Substitutions in a nanobody designed against GrlR

The target was GrlR, a negative regulator of type III secretion in Pseudomonadota.

Target sequence: MTVEALWSVEFVSNAGDVGAGVAIFENGNIYGGDGTYYYTGKYKIANSQVDATVKVVHYAGQPLSIFGHDPQPFDLTIGGPVSDSVMNLAGIRMDDVSKHMGLRLTKRAELP

Starting nanobody, numbered sequentially along the chain: EVQLVESGGGLVQAGGSLRLSCVASGIDIDESMLAWYRQPPGNERDWVATIYGDLIIYADSVKGRFTVSRDNAKNTLYLQMNSLEPEDTATYYCWDYLRFIWGQGTLVTVSS

All structures and binding effects described here came from computation rather than measurement.

Design 1. Met33Glu+Tyr97His greatly compromised predicted affinity. In the parent, Met33 of CDR1 rested against target Ala90 and His100, while Tyr97 of CDR3 covered target Asn14, His100, Met101 and Gly102. The variant had no reliable pose. Putting a charge and a smaller polar ring on this shared patch probably cost packing, though neither substitution was tested alone.

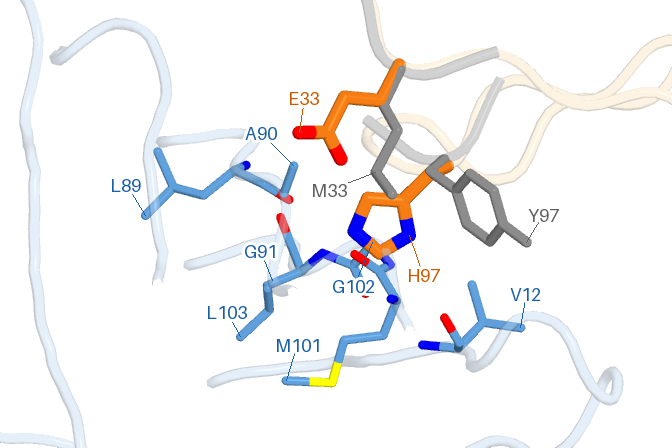
Met33Glu+Tyr97His is overlaid on the parent's pose near target Ala90, Met101 and Gly102, with old side chains gray, new ones orange and target residues blue. Throughout, dashed lines are the polar contacts of just the one model drawn; some don't hold up in repeat predictions, and the text doesn't count them.

Design 2. Where Tyr97Gln+Arg99Glu was made, modelled affinity slipped. Glutamine removed the ring lying over target His100 and Gly102, and no dependable complex emerged. The binder's Arg99 had hydrogen-bonded to target Arg104 through its backbone, which glutamate could also do in principle, so the lost ring was the more obvious suspect.

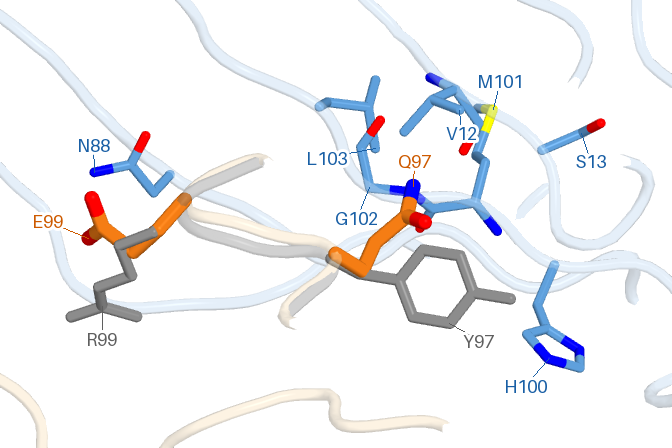
Tyr97Gln+Arg99Glu is overlaid on the parent's pose near target His100, Met101 and Gly102.

Design 3. Predicted binding with Leu55Ile+Phe100Leu worsened. Leu55 in CDR2 had only grazed target Ile92, whereas Phe100 in CDR3 had spread over target Val12, Gly102, Leu103 and Arg104. The variant's placement was uncertain, but leucine may have been too small to span those strand residues.

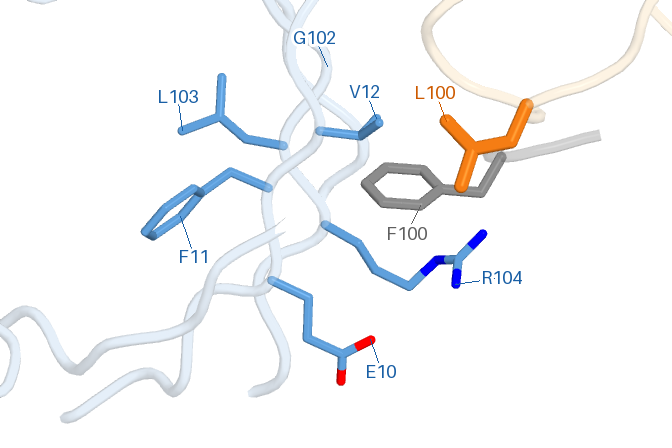
Phe100Leu is shown with target Val12, Gly102, Leu103 and Arg104.

Design 4. Carrying Ile57Asn+Arg99Gly, the modelled complex appeared less stable than the parent's. Ile57 in CDR2 had leaned on the target's loop residues Val97 and Ser98. Asparagine offers less nonpolar surface, and glycine could have loosened the CDR3 backbone that bonded to target Arg104. Without a trustworthy pose, both explanations remained tentative.

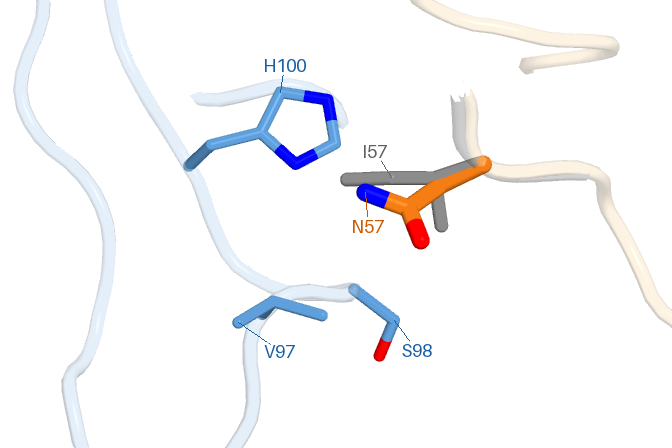
Ile57Asn is overlaid on the parent's pose beside target Val97, Ser98 and His100.

Design 5. Met33Phe+Tyr97Phe greatly improved predicted affinity. Phe33 kept methionine's contacts with target Ala90 and His100 and also reached Met101. Phe97 covered the same target residues as tyrosine had, suggesting that the hydroxyl was dispensable. Nonpolar rings seemed to suit this patch, where the small side chain of target Ala90 and the absence of one at Gly102 leave room. The credit could not be divided, and both substitutions passed into the new parent.

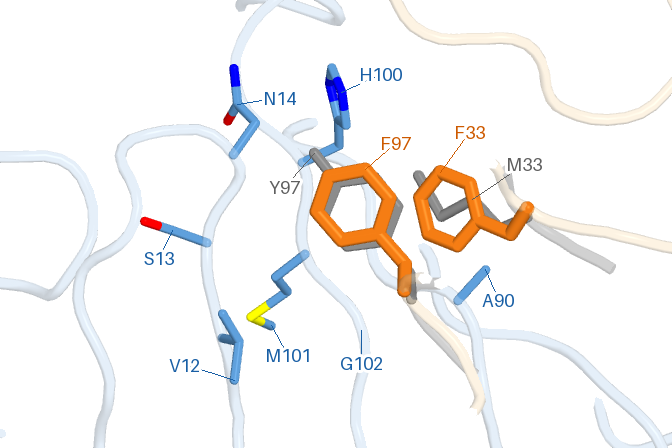
Met33Phe+Tyr97Phe is shown with target Asn14, Ala90, His100, Met101 and Gly102.

Design 6. With Thr50His+Ile57Leu, computed affinity slipped sharply. Thr50 in CDR2 had both touched and hydrogen-bonded to target His100, an arrangement that a bulkier imidazole might disrupt. Leucine also moved the branch point of the side chain facing target Val97 and Ser98. The variant could not be placed reliably.

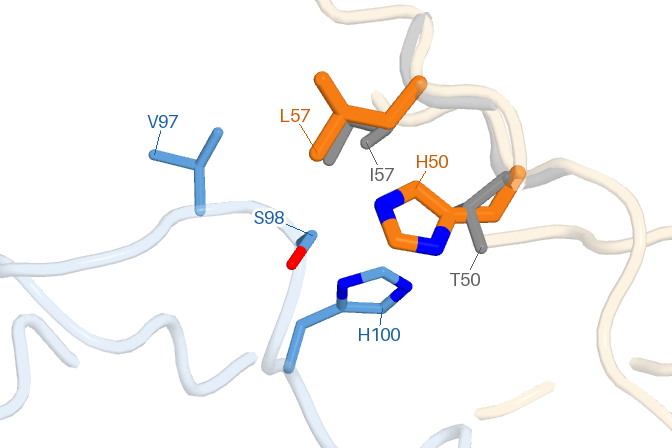
Thr50His+Ile57Leu is overlaid on the parent's pose near target Val97, Ser98 and His100.

Design 7. Binding with Tyr52Leu+Phe97Gln was predicted to worsen greatly. Tyr52 in CDR2 had lain against target Ala90 and Ile92, and Phe97 against target Asn14 and the strand from His100 to Gly102. Removing both rings plausibly stripped away too much flat packing surface, and no clear pose remained.

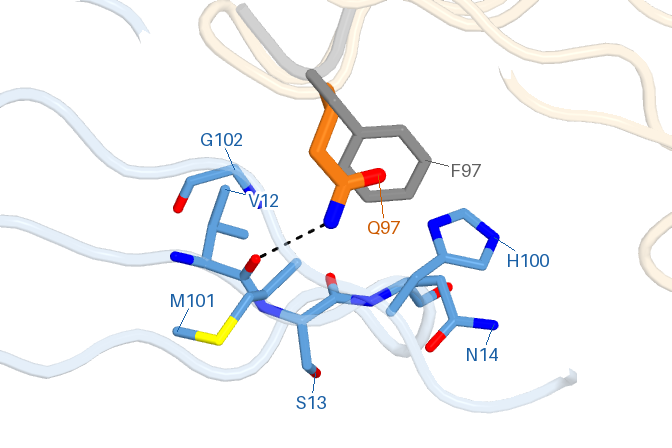
Phe97Gln is shown with target Asn14, His100, Met101 and Gly102.

Design 8. Carrying Phe100Arg, the modelled complex appeared far less stable than the parent's. The ring had contacted target Glu10, Val12, Gly102 and Arg104. Arginine could in principle pair with that glutamate, but it would also sit near a like charge. No convincing pose was found, so the contacts did not settle the cause.

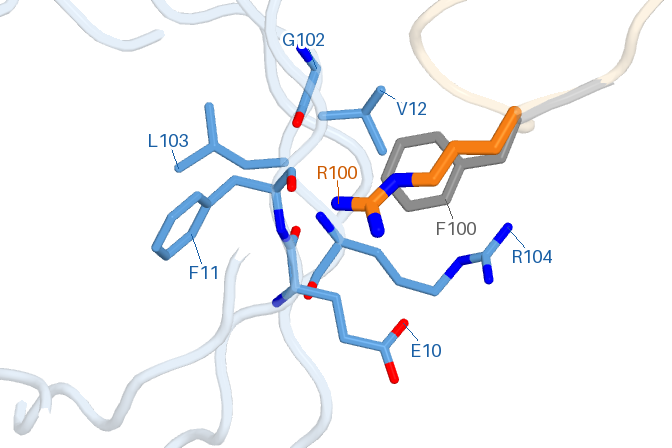
Phe100Arg is overlaid on the parent's pose near target Glu10, Val12, Gly102 and Arg104.

Design 9. Leu55Asn+Arg99Thr severely compromised expected affinity and left the binding mode unresolved. The parent's Leu55 merely brushed target Ile92, and its Arg99 bonded to target Arg104 through the main chain. These modest contacts did not explain so large a loss, although altered loop conformations might.

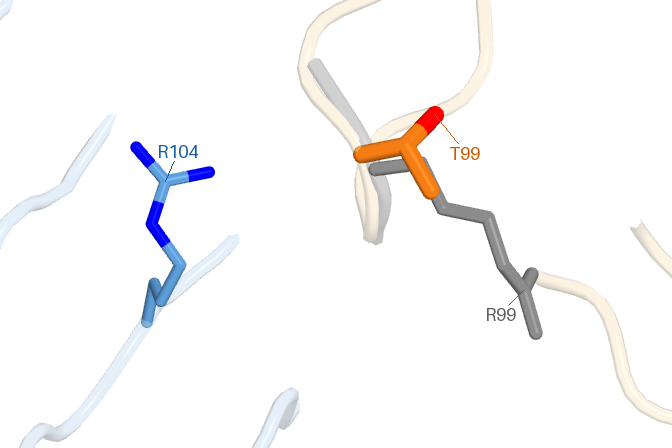
Arg99Thr is shown beside target Arg104.

Design 10. Where Gly53Arg+Leu98Phe was made, predicted affinity climbed. Gly53 in CDR2 had made no consistent contact, whereas arginine reached a hydrogen bond with target Gln49 and a salt bridge with Asp51. In CDR3, Phe98 retained leucine's packing on target Asn88 and Leu89 and extended it to Pro81 and Ala90. Elsewhere, the binder's Phe33 gained target Gly102 and its Ile57 gained target His100, while its Tyr52 lost target Ile92. Either charge pairing or broader packing could have driven the gain, and both substitutions were carried forward.

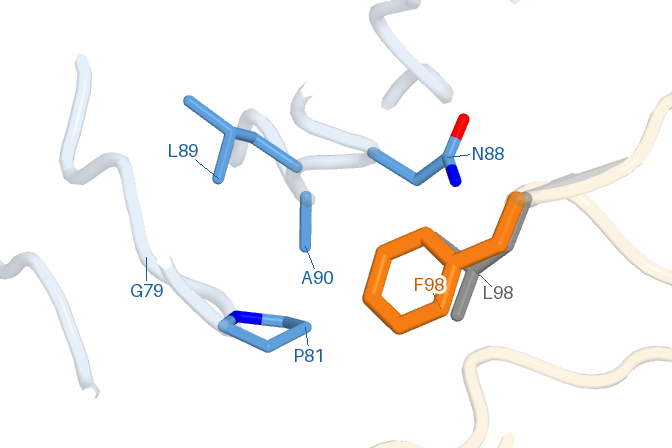
Leu98Phe is shown with target Pro81, Asn88, Leu89 and Ala90.

Design 11. Modelled binding with Thr50Leu+Phe97Glu worsened drastically, and no credible pose was obtained. Leucine could not supply threonine's side-chain hydrogen bond to target His100. Glutamate replaced the ring against target Asn14, His100 and Gly102 with a charge that would probably be costly to bury.

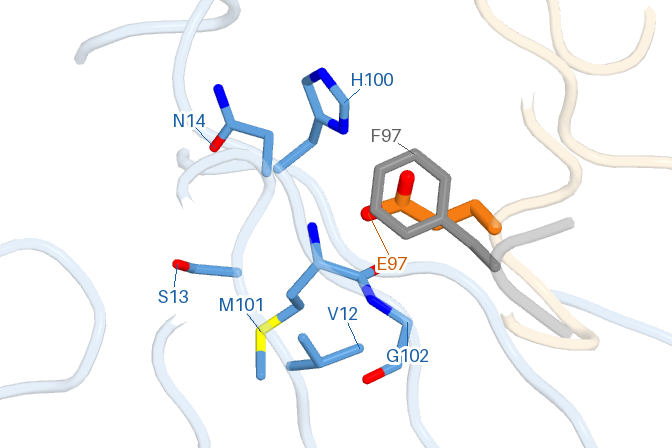
Phe97Glu is shown with target Asn14, His100 and Gly102.

Design 12. Carrying Phe100Arg, the modelled complex this time appeared more stable than the parent's. Arginine gave up the ring's contact with target Gly102 but still lay along Val12 and Arg104, and it hydrogen-bonded to the backbone of target Glu10. The backbone bond from binder Arg99 to target Arg104 disappeared. The same substitution had fared badly in design 8, before Arg53 and Phe98 were present, so these may have secured a pose in which arginine was useful. This design became the parent.

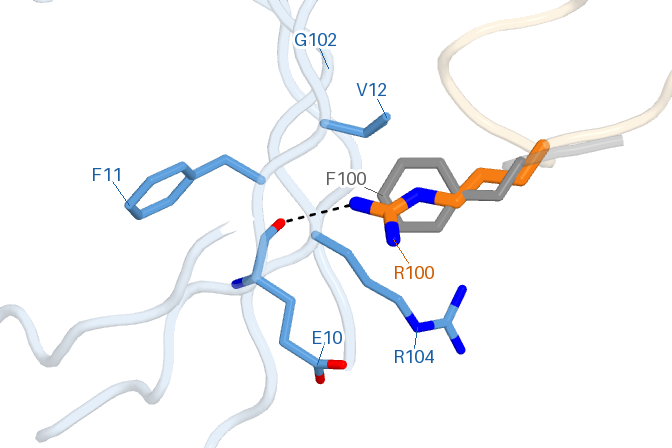
Phe100Arg is shown with target Glu10, Val12, Gly102 and Arg104.

Design 13. Phe97Tyr+Phe98Leu greatly compromised predicted affinity, leaving no reliable pose. Both were reversions to starting residues. One restored a hydroxyl to the ring beside target Asn14, His100 and Gly102, and the other shrank the side chain that had reached target Pro81 and Ala90. The result supported keeping the phenylalanine pair without showing which mattered more.

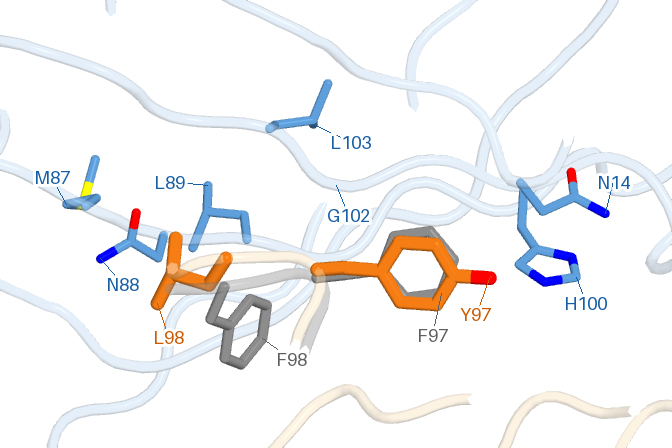
Phe97Tyr+Phe98Leu is overlaid on the parent's pose near target Asn14, Asn88, Leu89, His100 and Gly102.

Design 14. With Thr50Tyr+Ile57Val, computed affinity fell steeply. Tyrosine was probably too large to reproduce threonine's hydrogen bond to target His100, while valine shortened the side chain resting on target Val97, Ser98 and His100. The variant's pose was too uncertain to confirm either idea.

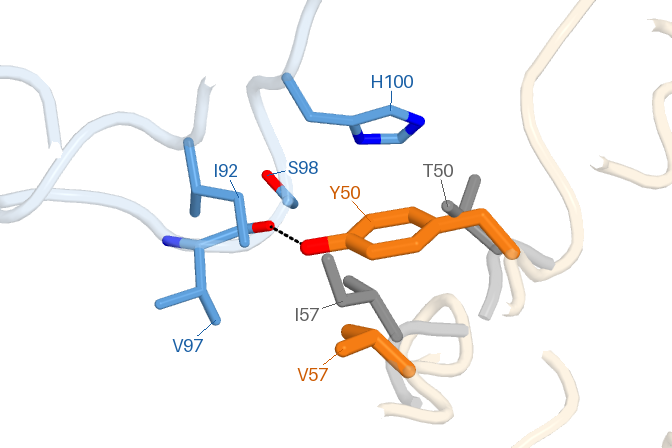
Thr50Tyr+Ile57Val is shown with target Ile92, Val97, Ser98 and His100.

Design 15. Predicted binding with Arg100Asn worsened greatly. Asparagine lost the bond to the backbone of target Glu10 and the packing on Val12 and Arg104, making only a glancing contact with target Val18. The binder's Phe97 picked up target Met101, but its framework Trp47 lost target Asn14. Polarity alone was apparently insufficient without arginine's reach and packing surface.

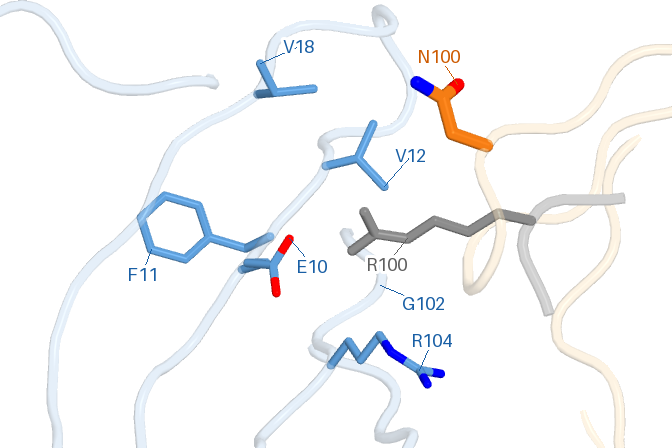
Arg100Asn is shown with target Glu10, Val12, Val18 and Arg104.

Design 16. Carrying Thr50His, the modelled complex appeared much less stable than the parent's. The nanobody adopted a different pose, with His50 against target Ala90 and threonine's hydrogen bond and packing with target His100 gone. This isolated one substitution from design 6 and suggested that the original arrangement had little room for a larger residue here.

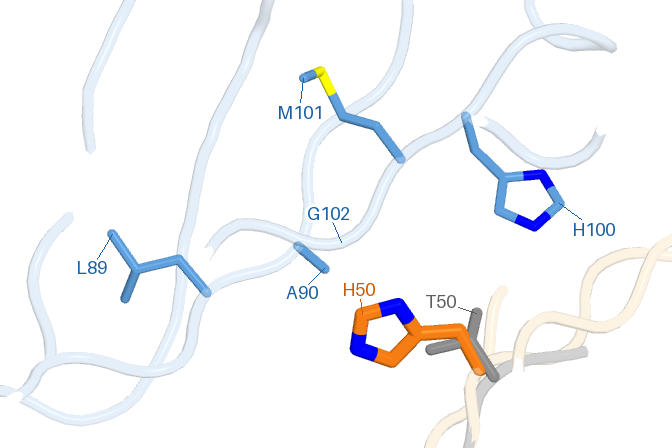
Thr50His is shown near target Ala90 and His100, with the parent overlaid on the new pose.

Design 17. Ile57Ala+Arg100Lys compromised predicted affinity. Ala57 kept target Val97 but lost Ser98 and His100. Lys100 only skimmed target Asn88 and Arg104 and made no bond to Glu10, hinting that positive charge could not stand in for arginine's guanidinium group. The binder's Leu55 gained target Val97, but its Phe33 and Phe97 both lost target Gly102. Either substitution could have caused the decline.

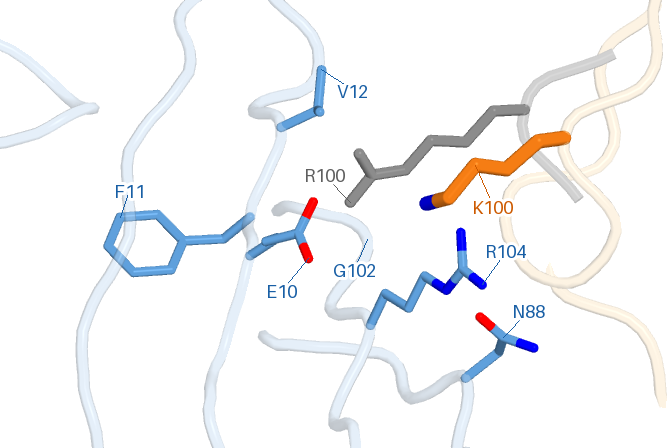
Arg100Lys is shown with target Glu10, Val12, Asn88 and Arg104.

The best overall was design 12, carrying Met33Phe+Gly53Arg+Tyr97Phe+Leu98Phe+Phe100Arg. It was predicted to bind far better than the starting nanobody, with a confidently modelled interface.

Final sequence: EVQLVESGGGLVQAGGSLRLSCVASGIDIDESFLAWYRQPPGNERDWVATIYRDLIIYADSVKGRFTVSRDNAKNTLYLQMNSLEPEDTATYYCWDFFRRIWGQGTLVTVSS

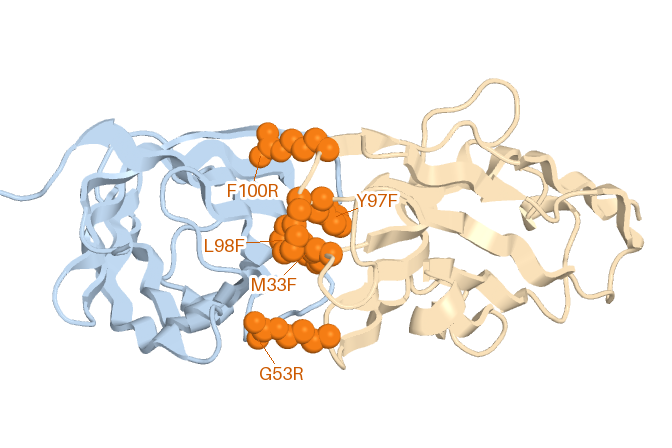
The whole final complex is shown with the target pale blue, the binder pale orange and the side chains that differ from the start as orange spheres.

Against GrlR, the predictions favored nonpolar rings over the target's strands: binder Phe33 and Phe97 around target His100 and Gly102, and binder Phe98 against target Pro81 and Asn88 to Ala90. They also favored a small hydrogen-bonding threonine at binder position 50 and isoleucine at 57, both touching target His100. In the final model, binder Tyr52 hydrogen-bonded to the backbone at target Gly79 and Gly80, and the unvaried framework residues Tyr37 and Trp47 engaged target Asn14.

Around this core, the favored design used arginines, one at binder position 53 for target Gln49 and Asp51 and one at 100 for the backbone of target Glu10, the latter helping only once Arg53 and Phe98 were in place. The predictions argued against polar or charged replacements at binder position 97, larger residues at 50, and shorter ones at 57 or 100. Much of that evidence came from paired substitutions with uncertain poses, and the clearest single warnings were Thr50His and Arg100Asn.